The target is a PPC domain-containing protein from Methanomicrobia, possibly a single domain of it: MSSVFSLSPGRHLLWSPDHGSEIVASIIDLAERLEVRCGTVAAIGALTEATLGFYDQEAHEYRTIEIERPMEIAGLLGNISIRDGRPFLHAHATLADSKGDVMGGHLTRGMVFAAEVHLQELLGTPPVRVHDPNTDLFLWRSGD

The site spans a helix, several strands and nearby loops. The starting design against it is a 77-residue helical minibinder: MTYKEIFEKINKLLKKKGKITKSDKKIIKEIFEAGKKGKLTSGHLQLLYNIYEIKKPDEEVKELFEEAFELAKKLLQ

Folding the sequences together gives this model.
């Protein structure tokens, strides 16, 4: 069995990032300000712009979709862990357009029209992201 | 190198390789302006990491990003 991080519940933080702000930076800035080192993230709302990534597992490269139109955040799911000694957000989003057509992927950037974010803090020794040579991604360090 | 010089070189190299998007340019500009005003945040640092991970820069650009990361961490104190 791989490493398991046994953590305790901390604070539940609910807030709305400002209209026109960038959602990834907004979440991380709040996490750092409140000293959240680990947690889970969920959000709903609407974005005016977004960048989604898809990792090509053979080439070890991201392909991106640039979205420059209004999208509903049908779901944003993510976690905060430690990278380079600071909180780092890993998030994926499911976005829907005006016709209800859905796309999703690794969310690297999202401009907020209106959003509501829940960050559940987790207490204890946080996972730390390090380079994994098998995937070329930054993954949680194994206990091995 | 100064903060401005590092980010201008990163922007130029990514443009040369055809990997920089309109949204990347906006993010780099926002990070540069924030750094110039002494208002860089950890969110800006993550956006910079996101560009780095998406673009998978070669060794030349990697060294510039690493210098940018170290300068940004120092400014966040």
């Amino acid at each position: 069995m791989s490493s398991v991080f046994s953590l305790s519940p901390g604070r539940h933080l609910l807030w709305s990032p400002d209209h026109g702000s960038e959602i990834v930076a907004s979440i991380i800035d709040l996490a750092e300000r409140l000293e959240v080192r680990c947690g889970t993230v969920a959000a709903i709302g609407a974005l005016t712009e977004a960048t989604l990534g898809f990792y090509d597992q053979e080439a070890h490269e991201y392909r991106t979709i640039e979205i420059e139109r209004p999208m509903e955040i049908a779901g944003l799911l993510g976690n905060i862990s430690i990278r380079d000694g600071r909180p780092f957000l890993h998030a994926h989003a499911t976005l829907a357009d005006s016709k209800g057509d859905v796309m999703g992927g690794h969310l690297t950037r999202g401009m907020v029209f209106a959003a509501e974010v829940h960050l559940q803090e987790l207490l204890g020794t946080p996972p730390v992201r390090v380079h994994d040579p098998n995937t070329d991604l930054f993954l949680w360090r194994s206990g091995d | 190198m100064t903060y401005k010089e590092i980010f201008e070189k990163i922007n130029k190299l990514l443009k040369k390789k055809g990997k920089i998007t309109k949204s990347d340019k906006k993010i780099i500009k926002e990070i540069f302006e924030a750094g110039k005003k002494g208002k860089l945040t950890s969110g800006h640092l993550q956006l910079l990491y996101n560009i780095y991970e998406i673009k998978k820069p070669d060794e030349e650009v990697k060294e510039l990003f690493e210098e940018a990361f170290e300068l940004a961490k120092k400014l966040l104190q």

All structures and outcomes here are computed predictions about the interface, not measurements. Each mutant is made from the baseline, the best design so far. Residues are the binder's unless assigned to the target.

Serine goes in place of Thr41, a loop residue that touches and hydrogen-bonds to target Asp29. How does this mutant fare against the starting design?

Prediction: It fares better and becomes the baseline. Ser41 keeps the hydrogen bond, while in helix 1 Tyr3 now bonds to target Asp29 and Phe7 meets target Glu22 and Met111. Removing a methyl group may let that helix settle closer.

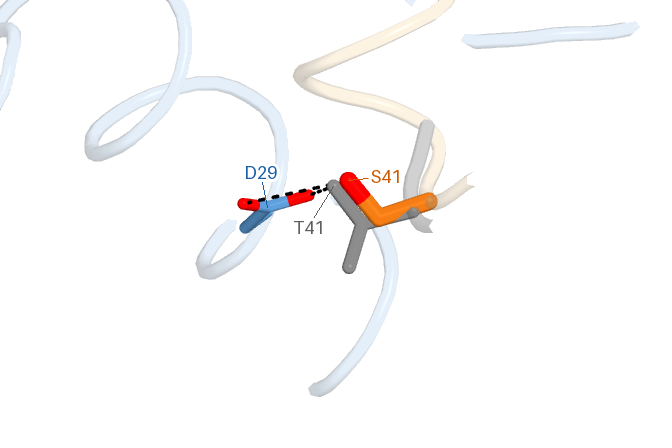
Serine (new, orange) in place of Thr41 (old, gray), beside target Asp29 (blue). Each close-up shows one of several predicted models, with close polar atoms joined by dashes; the description keeps to bonds found in a majority of the models.

Isoleucine goes in place of Glu30, asparagine in place of Gln46 and threonine in place of Asn50. Glu30 has no lasting contact, while Gln46 and Asn50, in helix 3, hydrogen-bond to the target backbone at Leu89 and Thr108. What is the impact on binding?

Prediction: Strongly negative, most likely. Ile30 reaches target Met111, but the binder shifts and both backbone bonds vanish, perhaps because the shorter side chains cannot reach.

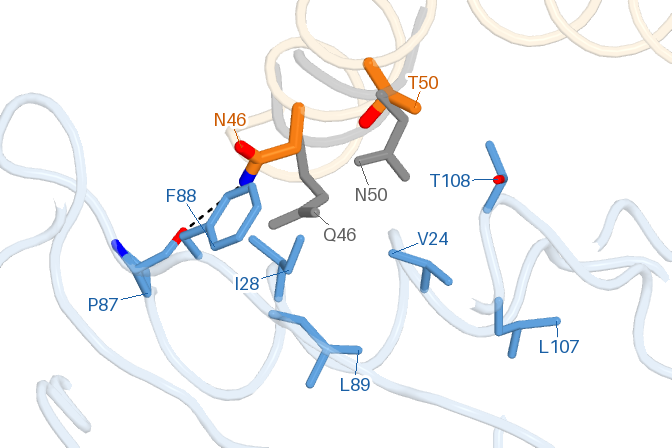
Asparagine and threonine in place of Gln46 and Asn50, near target Ile28, Leu89 and Thr108.

Leu47 in helix 3 rests against target Glu22, Val24 and Ala25. How does arginine in its place affect recognition?

Prediction: Recognition suffers badly. Arg47 forms a salt bridge with target Glu22 but leaves the other two, suggesting that a charge pair cannot replace nonpolar packing here.

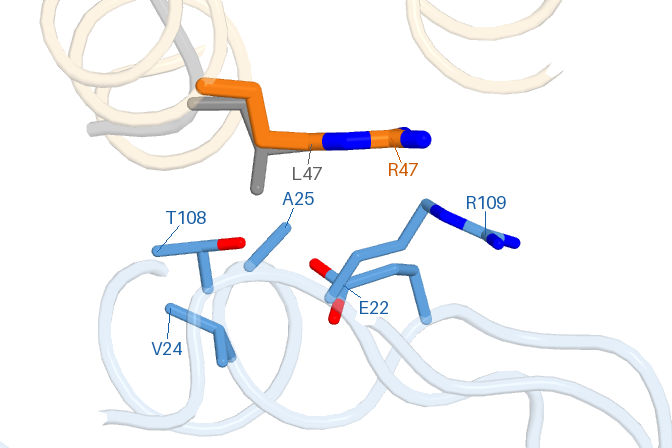
Arginine in place of Leu47, near target Glu22, Val24 and Ala25.

Lys16, in a loop, only grazes target Glu66. How does a mutant with glutamine in its place fare?

Prediction: Far worse. Gln16 holds no contact, and Tyr3 and Phe7 lose theirs, which the local change does not explain.

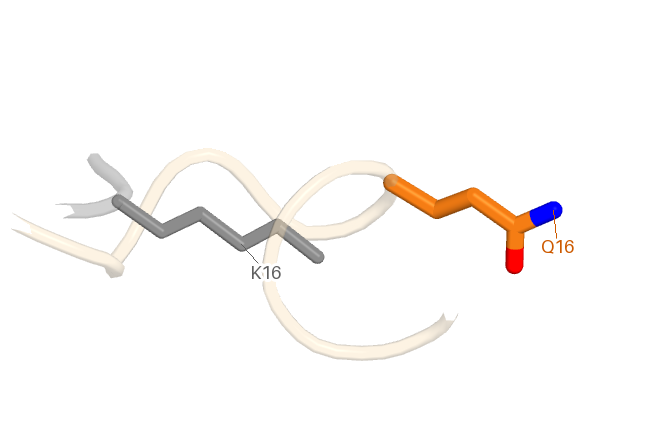
Glutamine in place of Lys16, with the old binder overlaid on the new pose.

Isoleucine goes in place of Ser42, which touches target Glu32 and bonds to target Arg86, alongside asparagine and threonine in place of the backbone-bonding Gln46 and Asn50. How would you describe the impact?

Prediction: Severely negative, with no reliable placement of the binder. Three hydrogen-bonding side chains change together, so none takes the blame alone.

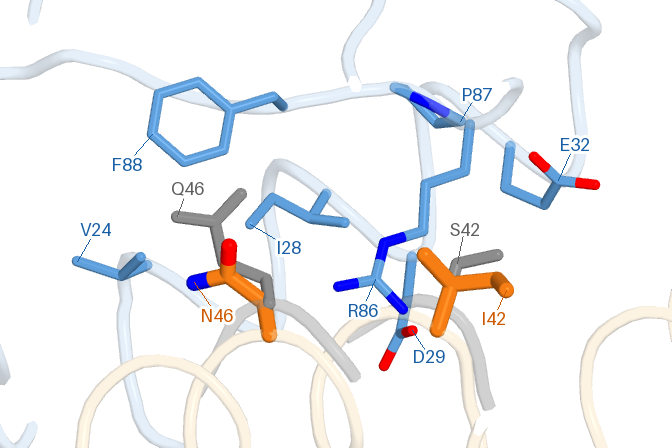
Isoleucine and asparagine in place of Ser42 and Gln46, near target Ile28, Glu32 and Arg86.

Lysine goes in place of Leu14, arginine in place of Tyr49 and serine in place of Ile54. On the target, the first old residue touches Arg109, the second Arg83, Asp84 and Phe88, and the third Tyr62, Thr64 and Thr108. What happens to recognition?

Prediction: It suffers greatly, and no dependable pose emerges. The target's arginines may repel the two new positive charges.

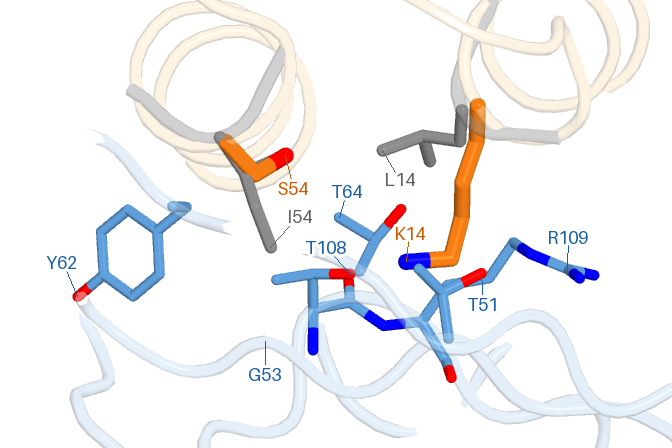
Lysine and serine in place of Leu14 and Ile54, overlaid on the earlier pose, near target Tyr62 and Arg109.

How does the binder fare with lysine in place of Leu47, which lies on target Glu22, Val24 and Ala25?

Prediction: Much worse. The pose moves and Lys47 touches only target Glu22. As with arginine, a charged side chain seems ill suited to this nonpolar patch.

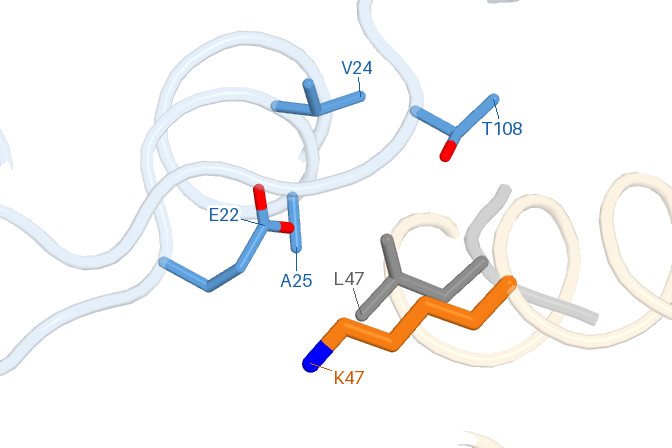
Lysine in place of Leu47, near target Glu22, Val24 and Ala25.

Loop residue Lys19 brushes target Glu61. What is the impact of glutamate in its place?

Prediction: Very negative, most likely. Glu19 finds no steady partner, Asp24 comes near the like-charged target Glu66, and Tyr3 and Phe7 disengage. Repulsion from this acidic area may contribute.

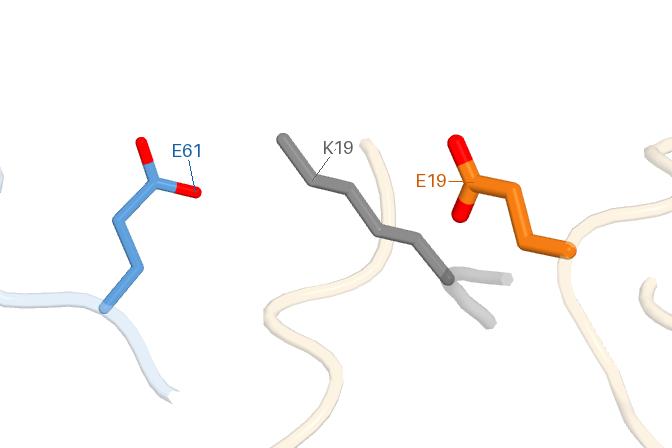
Glutamate in place of Lys19, near target Glu61.

Threonine returns in place of Ser41, which bonds to target Asp29, with glutamate in place of Lys25 and isoleucine in place of Val61, neither in steady contact. How does recognition respond?

Prediction: It suffers sharply. Thr41 again presses on target Asp29, and the Tyr3 and Phe7 contacts disappear. This fits an obstructing methyl group, though the other replacements could matter.

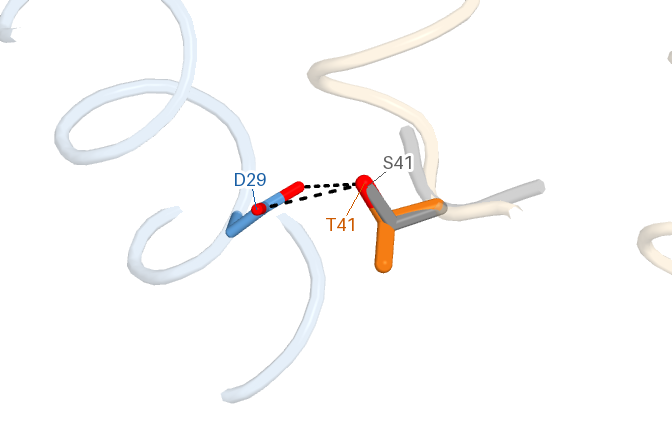
Threonine in place of Ser41, beside target Asp29.

Glu53 in helix 3 forms a salt bridge with target Arg83. How does arginine in its place fare?

Prediction: Worse. Arg53 bonds to the backbone of target Asp136, which apparently does not repay the lost charge pair.

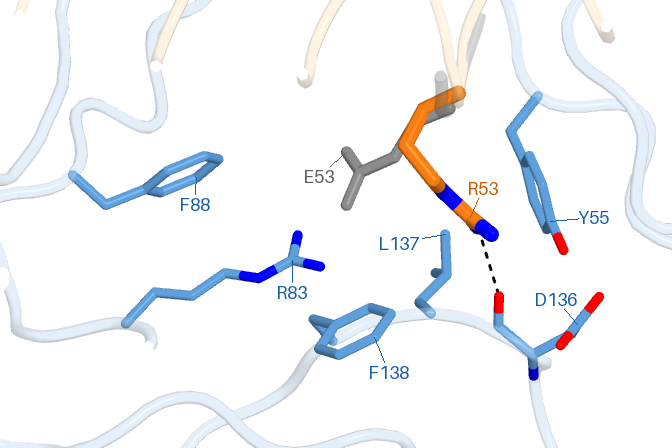
Arginine in place of Glu53, near target Arg83 and Asp136.

Tryptophan goes in place of Phe7, arginine in place of Leu47 and tyrosine in place of Ile54. The first two old residues flank target Glu22, and the third lies by target Tyr62. What is the impact on binding?

Prediction: Heavily negative. Arg47 pairs with target Glu22 and Tyr54 bonds to target His106, yet the binder shifts and Trp7 has no stable contact. Losses along helix 1 probably outweigh the new bonds.

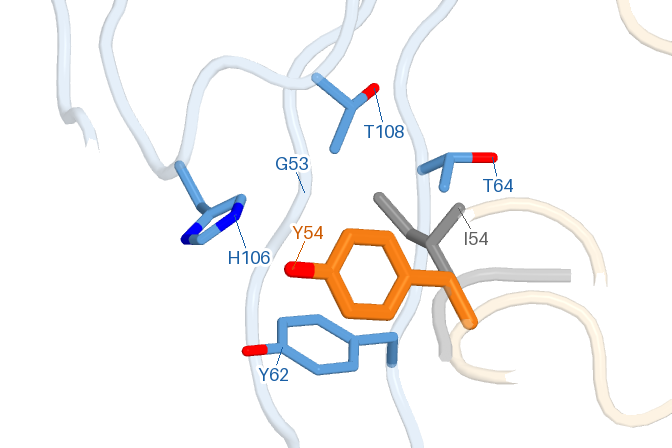
Tyrosine in place of Ile54, near target Tyr62, His106 and Thr108.

Aspartate goes in place of Glu53, the partner of target Arg83, and serine in place of Ile54, which covers target Tyr62, Thr64 and Thr108. Proline goes in place of Asp58, a loop residue without lasting contacts. How is recognition affected?

Prediction: Recognition improves, and all three replacements enter the baseline. Asp53 keeps the salt bridge, Ser54 touches only target Tyr62, and Lys55 gains a hydrogen bond to target Thr64. Smaller side chains may allow a closer approach, but no single replacement can be credited.

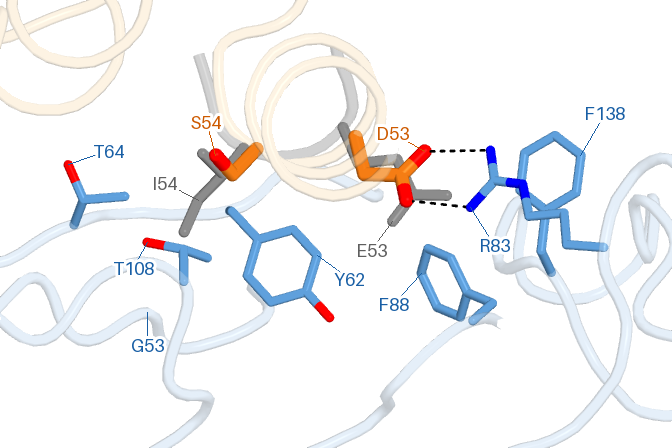
Aspartate and serine in place of Glu53 and Ile54, near target Tyr62, Thr64 and Arg83.

Asparagine goes in place of Leu76, which leans on target Arg86 from helix 4, with asparagine and threonine again in place of the backbone-bonding Gln46 and Asn50. How does this mutant fare?

Prediction: Far worse, with no trustworthy pose. Loss of the backbone bonds is a plausible but unconfirmed cause.

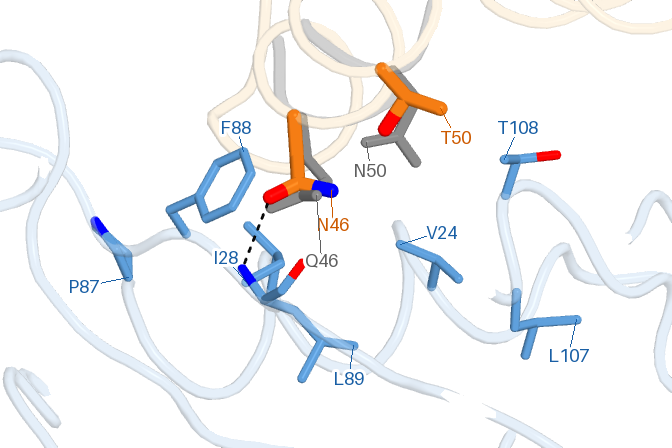
Asparagine and threonine in place of Gln46 and Asn50, near target Leu89 and Thr108.

Leucine and glutamate go in place of Lys26 and Lys36, neither in steady contact, and threonine in place of Asn50, which bonds to the backbone of target Thr108. How would you describe the impact?

Prediction: Strongly negative, most likely. Leu26 meets target Arg109 in a shifted pose. Thr50 still touches target Thr108 but loses the bond, which may be the costly part.

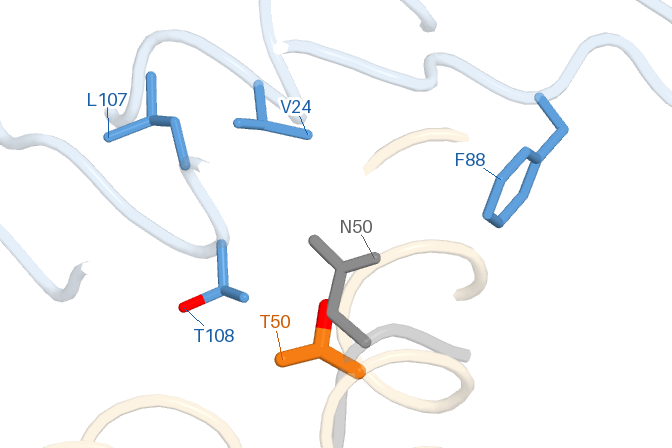
Threonine in place of Asn50, near target Thr108.

Ser54, at the end of helix 3, touches target Tyr62. What does tryptophan in its place do to recognition?

Prediction: Recognition suffers greatly. Trp54 spreads across target residues including Phe54, Tyr62 and His106, but Tyr3 and Phe7 let go. Its bulk may lever helix 1 away.

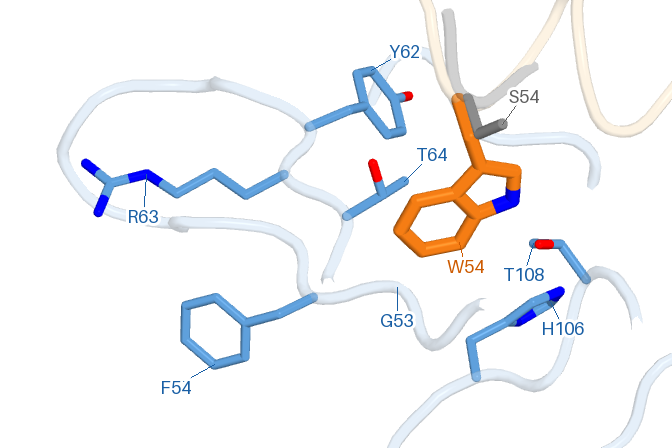
Tryptophan in place of Ser54, near target Phe54, Tyr62 and His106.

Lys74 in helix 4 has no regular target partner. How does glutamate in its place fare?

Prediction: Worse. Glu74 has no partner either, and Lys55 loses its bond to target Thr64, for reasons the contacts leave unclear.

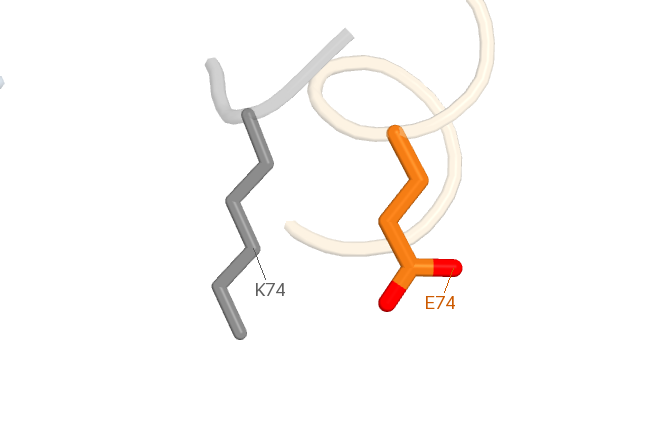
Glutamate in place of Lys74, with the old binder overlaid on the new pose.

Tyr3 hydrogen-bonds to target Asp29. What is the impact of phenylalanine in its place?

Prediction: Negative, most likely. Phe3, Phe7 and Leu14 all lose contact, suggesting that the hydroxyl helps tether helix 1.

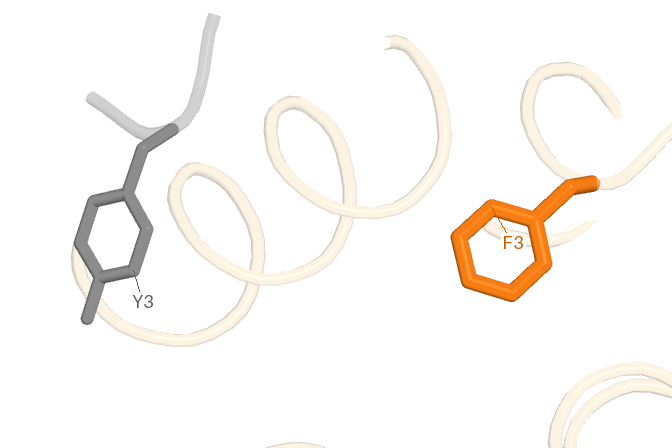
Phenylalanine in place of Tyr3, with the old binder overlaid on the new pose.

Phe7 sits against target Glu22 and Met111. How does lysine in its place affect recognition?

Prediction: Recognition suffers badly. Lys7 fails to pair with target Glu22, and Tyr3, Leu14 and Lys15 lose contacts too. The ring's packing probably steadies the whole helix.

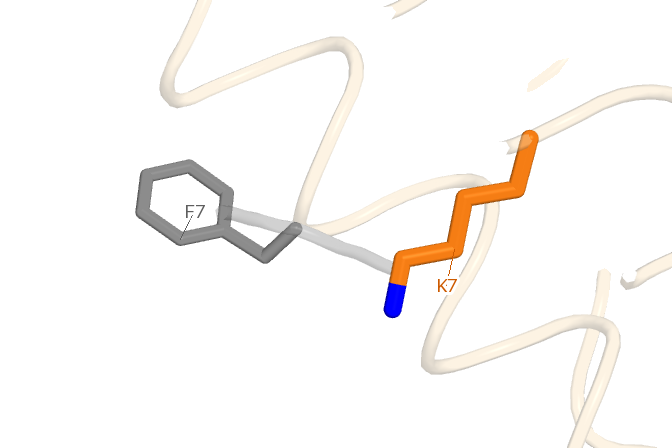
Lysine in place of Phe7, with the old binder overlaid on the new pose.

Leu45 in helix 3 touches target Arg86. How does tyrosine in its place fare against the baseline?

Prediction: It fares better and is kept, although Lys19 loses a salt bridge with target Glu61. Tyr45 still lies against target Arg86, and its ring may suit the arginine's flat charged group.

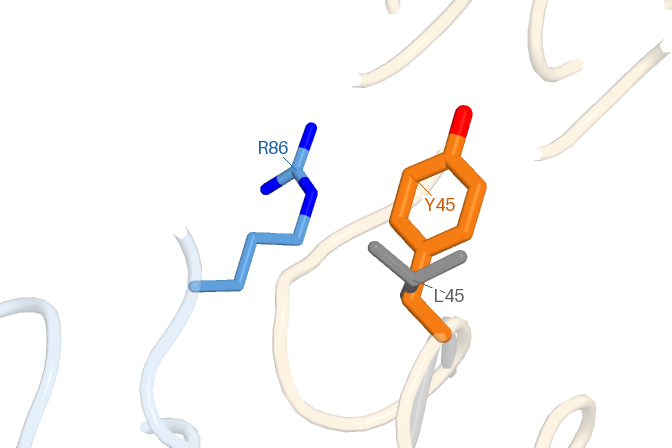
Tyrosine in place of Leu45, beside target Arg86.

The best design, predicted to be far better than the start, carries Ser41, Tyr45, Asp53, Ser54 and Pro58: MTYKEIFEKINKLLKKKGKITKSDKKIIKEIFEAGKKGKLSSGHYQLLYNIYDSKKPPEEVKELFEEAFELAKKLLQ

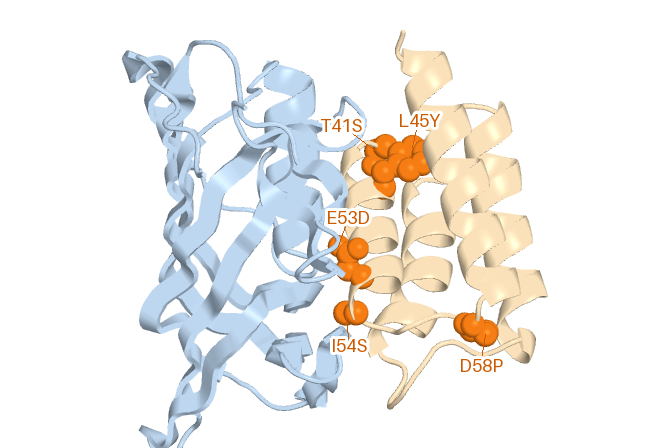
The final complex, with the target pale blue, the binder pale orange and changed side chains as orange spheres.

The predictions favor an interface centred on helix 3. Gln46 and Asn50 supply amides that reach the target backbone, Leu47 covers nonpolar target Val24 and Ala25, and an acid at position 53 pairs with target Arg83. Tyrosines at 45 and 49 lie against target Arg86 and Arg83. Serine is favored at 41 and, as part of a combined change, at 54. Helix 1 adds a second grip through the Tyr3 hydroxyl and the Phe7 ring.

They disfavor positive charges at 7, 47 and 53, large aromatics at 54, combinations that sacrifice the backbone bonds, and the replacements tried at the peripheral Lys16, Lys19 and Lys74. Above all, a new local contact is not expected to help if it costs the grip of helix 1.